# Fitting a minibinder to a ComF family protein

This site on a ComF family protein from a Gammaproteobacteria bacterium mixes basic side chains and hydroxyl groups with exposed aromatic rings. The chemical problem is to cover nonpolar surface while giving the polar groups partners that compensate for the water they lose. All structures and outcomes here are computed, and none is measured.

Target: MQGLLSWGRLPSSLLPDTCLLCDLPAGPLPNLCGGCLRALPHRSPQSGNRVVAFPYSAPISTLIHWMKFESNLCAALTLGTLLGQVVAESIAESGTPAPDAIVPVPLHRDRLRSRGFNQAQELAGPVSRRLGRPLLTRACERIRATRPQSGLDSREARRRNVAGAFRVRSPLAGHRRIAIVDDVLTTGATTRELARTLRAAGIDQIVIWACAGRSKG

Starting 71-residue minibinder: MDIDDFEKIMKKNGIDFDEDVMAVLYDAMGGGPVGKTEEELMKNLNQEEVDLSQEEKKKIIKIELEAVKNQ

Computed backbone of the complex, before any changes:
């Protein structure tokens, strides 16, 4: 039992024995029982360059909330595992090539300091492991602490709010297809700005993957 | 409740923000988890740095808590 009991090889947040949603025994997914897994709302991906795994509703919204506001990294592992399954199935069904690498949407340094982790990075870990593709956690940086603003009432104003928010920090090493991972996709302004930054750095093809989004989006 | 239901409830109560702001509010509210206090939800909203006054945040929280009770 050395591998499973080795303190240095297990993340501190790995695997309570119980389902996060109902407290019954979990499995086979981490932190989620079969009953709650079957009860998750489903949606089909809308296009090959964009995959949104679930509608943004309970219980997915509850798991996202626990991850973001209660530092529940077990929820992040569960959501990331689910996202990995959905994107692997989407790739298999569409026949499109898997991406060369995965880039989580960066969190600004100030927000990382206050939250303690980057939720997109935590979600992208299980996706990277499922696909066998590198996770580029340091390739991009969020250089503006942009935030949602209640006075933004047009597409152009929303675009200006996120303009220039990202910078490429390290060589993309000949990668041509990159998947951007985020937790929730709403208007898409943030992921489009990150995509623009990656394209300016020479990336040919970009797909966007998120755990949740609007039914129509 | 889903985010579309959340937005409908907010609009019915005179709160009509764009989708990115609505998503931030919905995130902080947990999509309506039972048992959250007004103080816990205010703490979450204040972490998001959304451009709203404390009074606006209180109003939004009370609307959501009432909506969750009436499900």

Initially, binder helix 1 meets the target's Y56 and R214, helix 2 runs from its T186 and T187 toward H65 and K68, and helix 3 rests against its F69. Each step makes substitutions in the incumbent, the best binder so far, and is judged against it.

## Helix 2 and the N-terminus

Following D20L, the complex is predicted to be less stable. In helix 2, the aspartate hydrogen-bonds to target T186 and T187, whereas leucine finds no lasting contact. Its size is similar, but it offers the threonines no acceptor, which probably explains the loss.

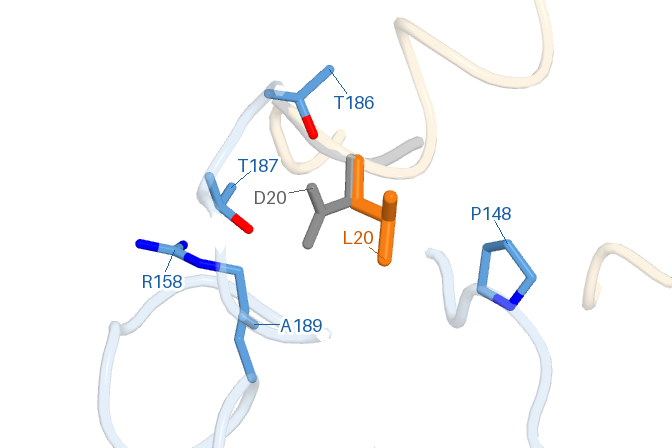
D20L near target T186 and T187, with the old side chain gray, the new one orange and target residues blue. The close-ups each come from a single predicted structure, whose polar contacts are dashed; the text goes by what most predictions agree on, which may be fewer bonds.

Checked in silico, D2E looks like a large upgrade. Both acids lie against target S57 from the binder's N-terminal loop, but glutamate also hydrogen-bonds to the backbone of target A58, plausibly thanks to its extra methylene. Other contacts rearrange too, with binder D20 gaining a bond to the target's T187 backbone. E2 is carried forward.

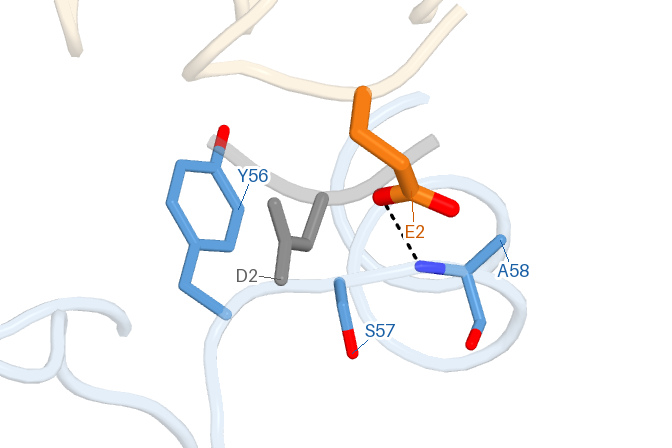
D2E beside target Y56, S57 and A58.

If D27M is built into helix 2, the target should find the binder a looser partner. The aspartate forms a salt bridge with target K68 and a hydrogen bond with Y56, although it sits near the target's acidic D183. Methionine keeps the backbone bond to target H65 and packs against Y56 and V184, apparently a poor exchange for those polar interactions.

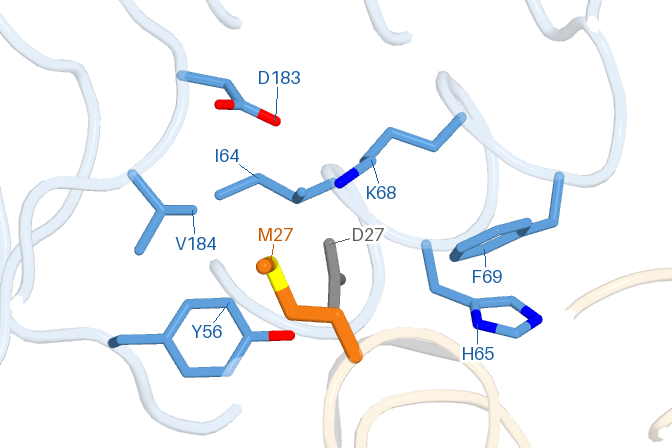
D27M among target Y56, H65, K68, D183 and V184.

I3F on the binder sends predicted binding sharply down. From helix 1, isoleucine and phenylalanine both contact target Y56 and R214, so the local contacts do not explain the drop. A flat ring may fit here less well than a branched aliphatic group.

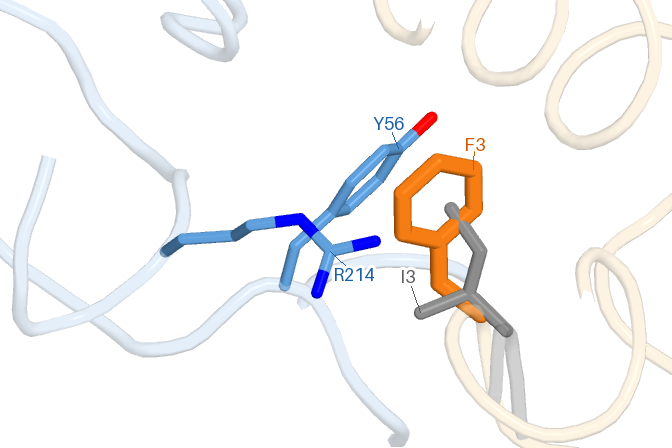
I3F against target Y56 and R214.

With E2Y, the binder is expected to hold the target much less firmly. The glutamate's contacts with target S57 and A58 give way to a complex that cannot be modelled reliably. Taken with aspartate, this suggests that position 2 needs both reach and a suitable polar tip.

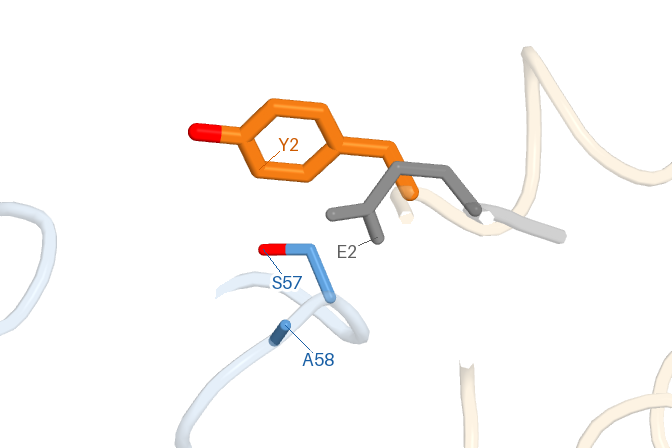
E2Y near target S57 and A58.

## The loop after helix 2

Following P33E, the modelled complex is more stable. Proline has no persistent target contact, while glutamate packs against target W66 and hydrogen-bonds to it, despite the like charge of target E70 nearby. Binder G31 also gains backbone bonds to target S61 and T62, as G30 loses its bond to H65 and D27 its bond to Y56. Removing proline's constraint may let the loop reseat. This becomes the incumbent.

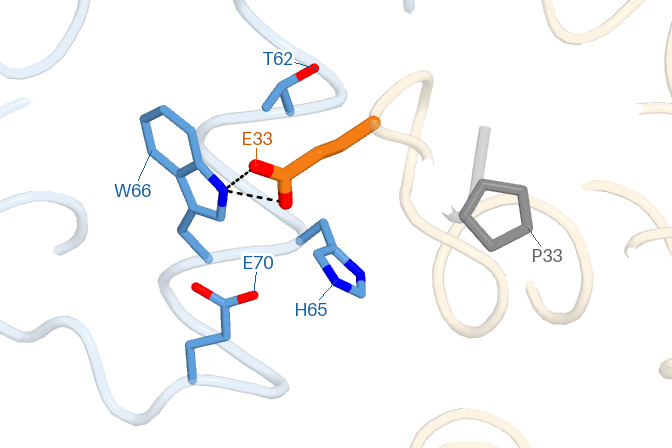
P33E near target T62, W66 and E70, with the old binder laid onto the new pose.

Checked together in silico, E33D and E64F look like an upgrade. The shorter acid retains the interactions with target W66, remains near E70 and adds packing against T62. Position 64, in binder helix 4, has no stable target contact with either side chain. A snugger loop is plausible, but the two effects cannot be separated, and both substitutions are kept.

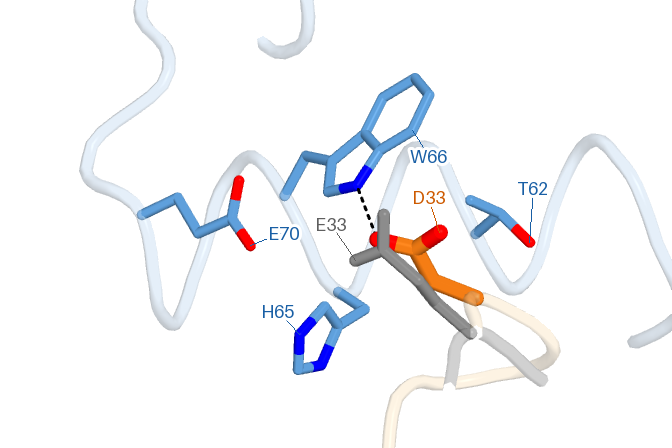
E33D near target T62, H65, W66 and E70.

## Around target F69 and the threonine pair

If D27T is introduced, the target is predicted to find the binder a looser partner. Threonine hydrogen-bonds to target Y56 and packs against I64, H65 and F69, but gives up the aspartate's salt bridge to K68. Binder E48 now pairs with that lysine, seemingly without making up the difference. As with methionine, the missing charge is the likely cost.

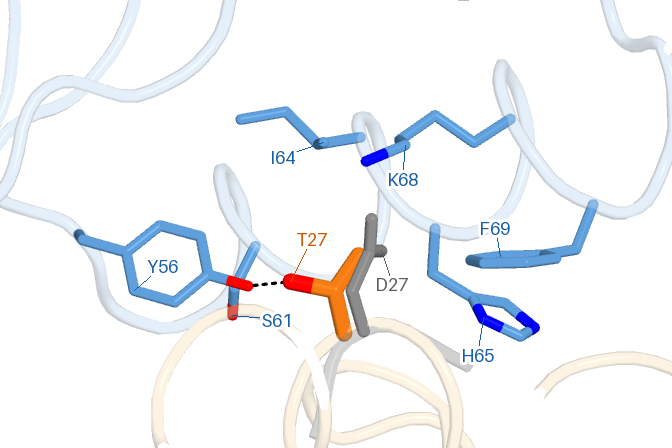
D27T among target Y56, I64, H65, K68 and F69.

N44D in binder helix 3 brings predicted binding far down. Aspartate preserves the asparagine's packing on target F69 and adds a hydrogen bond to H65, but places a negative charge near target E70. Repulsion may outweigh the new bond. Binder E2 and D20 also lose their bonds to the target backbone.

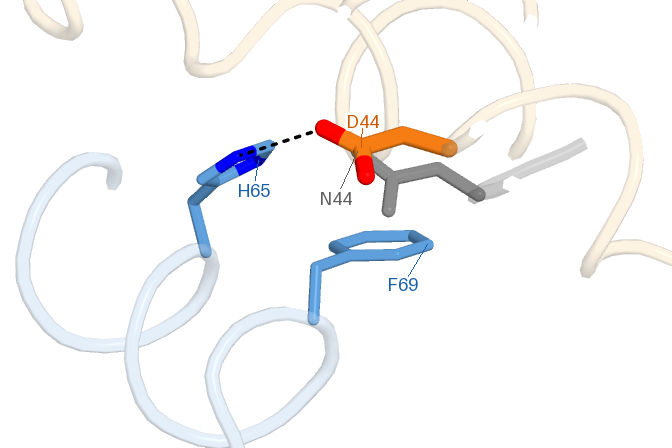
N44D beside target H65 and F69.

With D20N, the binder holds the target less firmly in the model. The amide keeps a hydrogen bond to target T186 but loses the aspartate's hold on T187, both side chain and backbone. Since the shape hardly changes, the site appears to prefer a carboxylate, which accepts hydrogen bonds at both oxygens.

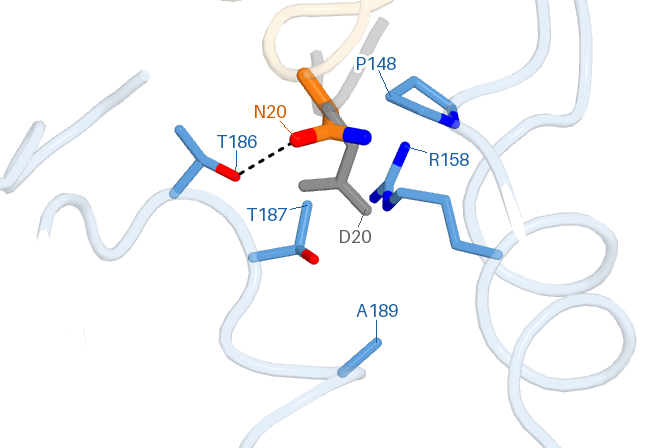
D20N beside target T186 and T187.

Following N44V, the complex is computed to be less stable. Valine still touches target F69, as asparagine does, but neighbouring binder Q47 loses contact with that ring. No charge is added here, so repulsion cannot be the whole story at position 44. The neutral amide may simply suit this packing better.

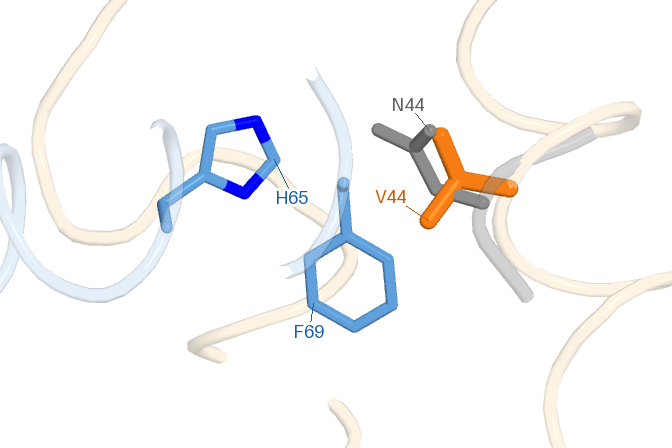
N44V beside target H65 and F69.

## Helices 1 and 2 and their surroundings

Checked in silico, E7I looks like a wash. The helix 1 glutamate forms a salt bridge with target R214, which isoleucine only grazes. The binder shifts, gaining contact with target Q149 through D51 while losing others, including that of V21 with target P148. This salt bridge seems dispensable, but with no gain the incumbent stays.

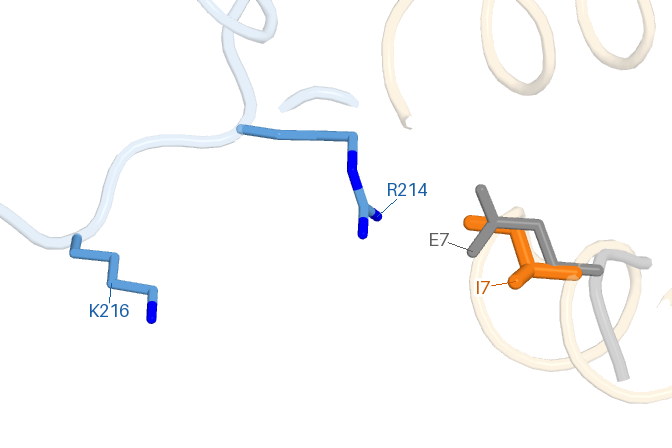
E7I near target R214 and K216.

If I3Y and A28R are introduced together, the target should find the binder a much looser partner. In the incumbent, I3 lies against target Y56 and R214, and A28 against target F69. The variant has no trustworthy pose to compare. Tyrosine repeats the aromatic change at position 3, and arginine adds bulk and positive charge near a basic patch, so either or both could be responsible.

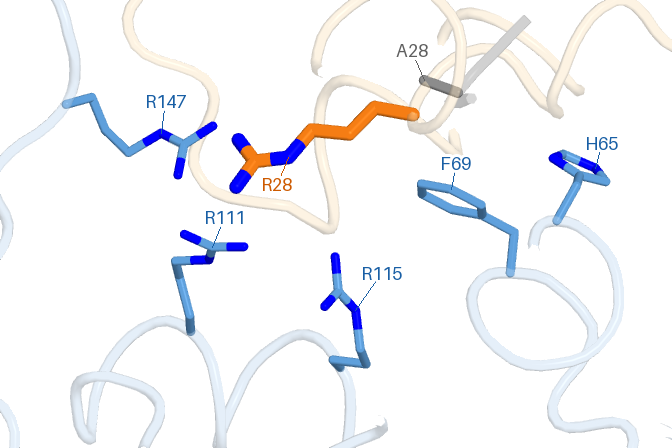
A28R near target F69, R111 and R115, with the variant laid onto the earlier design's pose.

D4W and D20W together lower predicted binding. In helix 1, W4 trades a salt bridge with target R214 for packing on S57, while W20 trades the threonine hydrogen bonds for packing on target P148. The result agrees with the other replacements of D20, but does not isolate the value of D4.

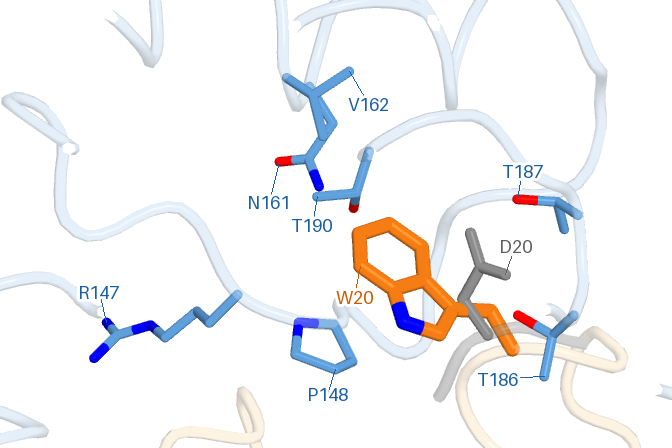
D20W near target P148, T186 and T187.

With D27G and E49D, the binder is predicted to hold the target far less firmly. Glycine abandons the salt bridge to target K68 and only brushes S61 and H65; it may also weaken helix 2. In the loop after helix 3, D49 loses the glutamate's packing on target R147 and merely skims R111, R142 and T146. The pose shifts, and binder G31 loses backbone bonds to target S61 and T62. The damage cannot be assigned to either substitution alone.

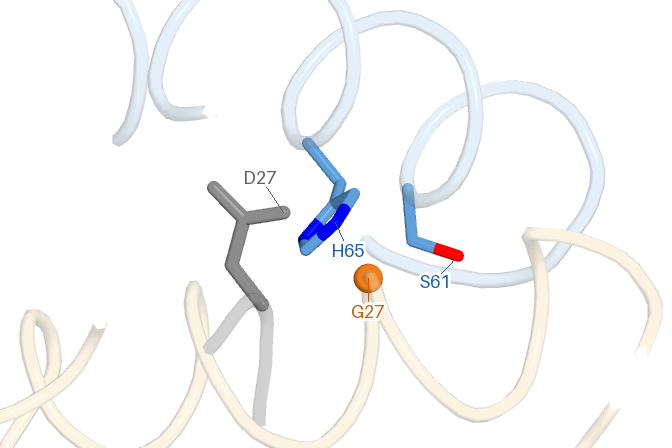
D27G near target S61 and H65, with the old binder laid onto the new pose.

## What the target wants

The best design carries D2E, P33D and E64F. It is predicted to bind far better than the starting binder, and its interface is modelled with confidence.

Final sequence: MEIDDFEKIMKKNGIDFDEDVMAVLYDAMGGGDVGKTEEELMKNLNQEEVDLSQEEKKKIIKIFLEAVKNQ

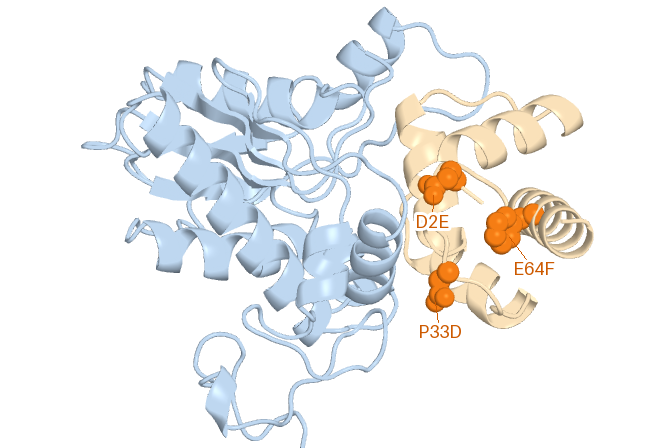
The final complex, with the target pale blue, the binder pale orange and side chains that differ from the start as orange spheres.

The predictions favor precisely placed carboxylates on the binder: E2 reaching the target's A58 backbone, D20 engaging its T186 and T187, and D27 pairing with its K68. They also favor an acid over proline at binder position 33, against target W66, with the G31 backbone meeting target S61 and T62. Aspartate there is supported only in combination with F64.

For packing, they favor isoleucine at binder position 3, against target Y56 and R214, and asparagine at 44, against target F69. Binder A28, Q47 and E48 also cover that ring, and E48 pairs with target R111 and R115, though none is tested alone. Binder position 7 appears more tolerant.

The models argue against aromatic rings at binder positions 2 and 3, neutral replacements at 20 and 27, and valine or, especially, aspartate at 44. Extra hydrophobic contact appears to be a poor substitute for a well-placed acid.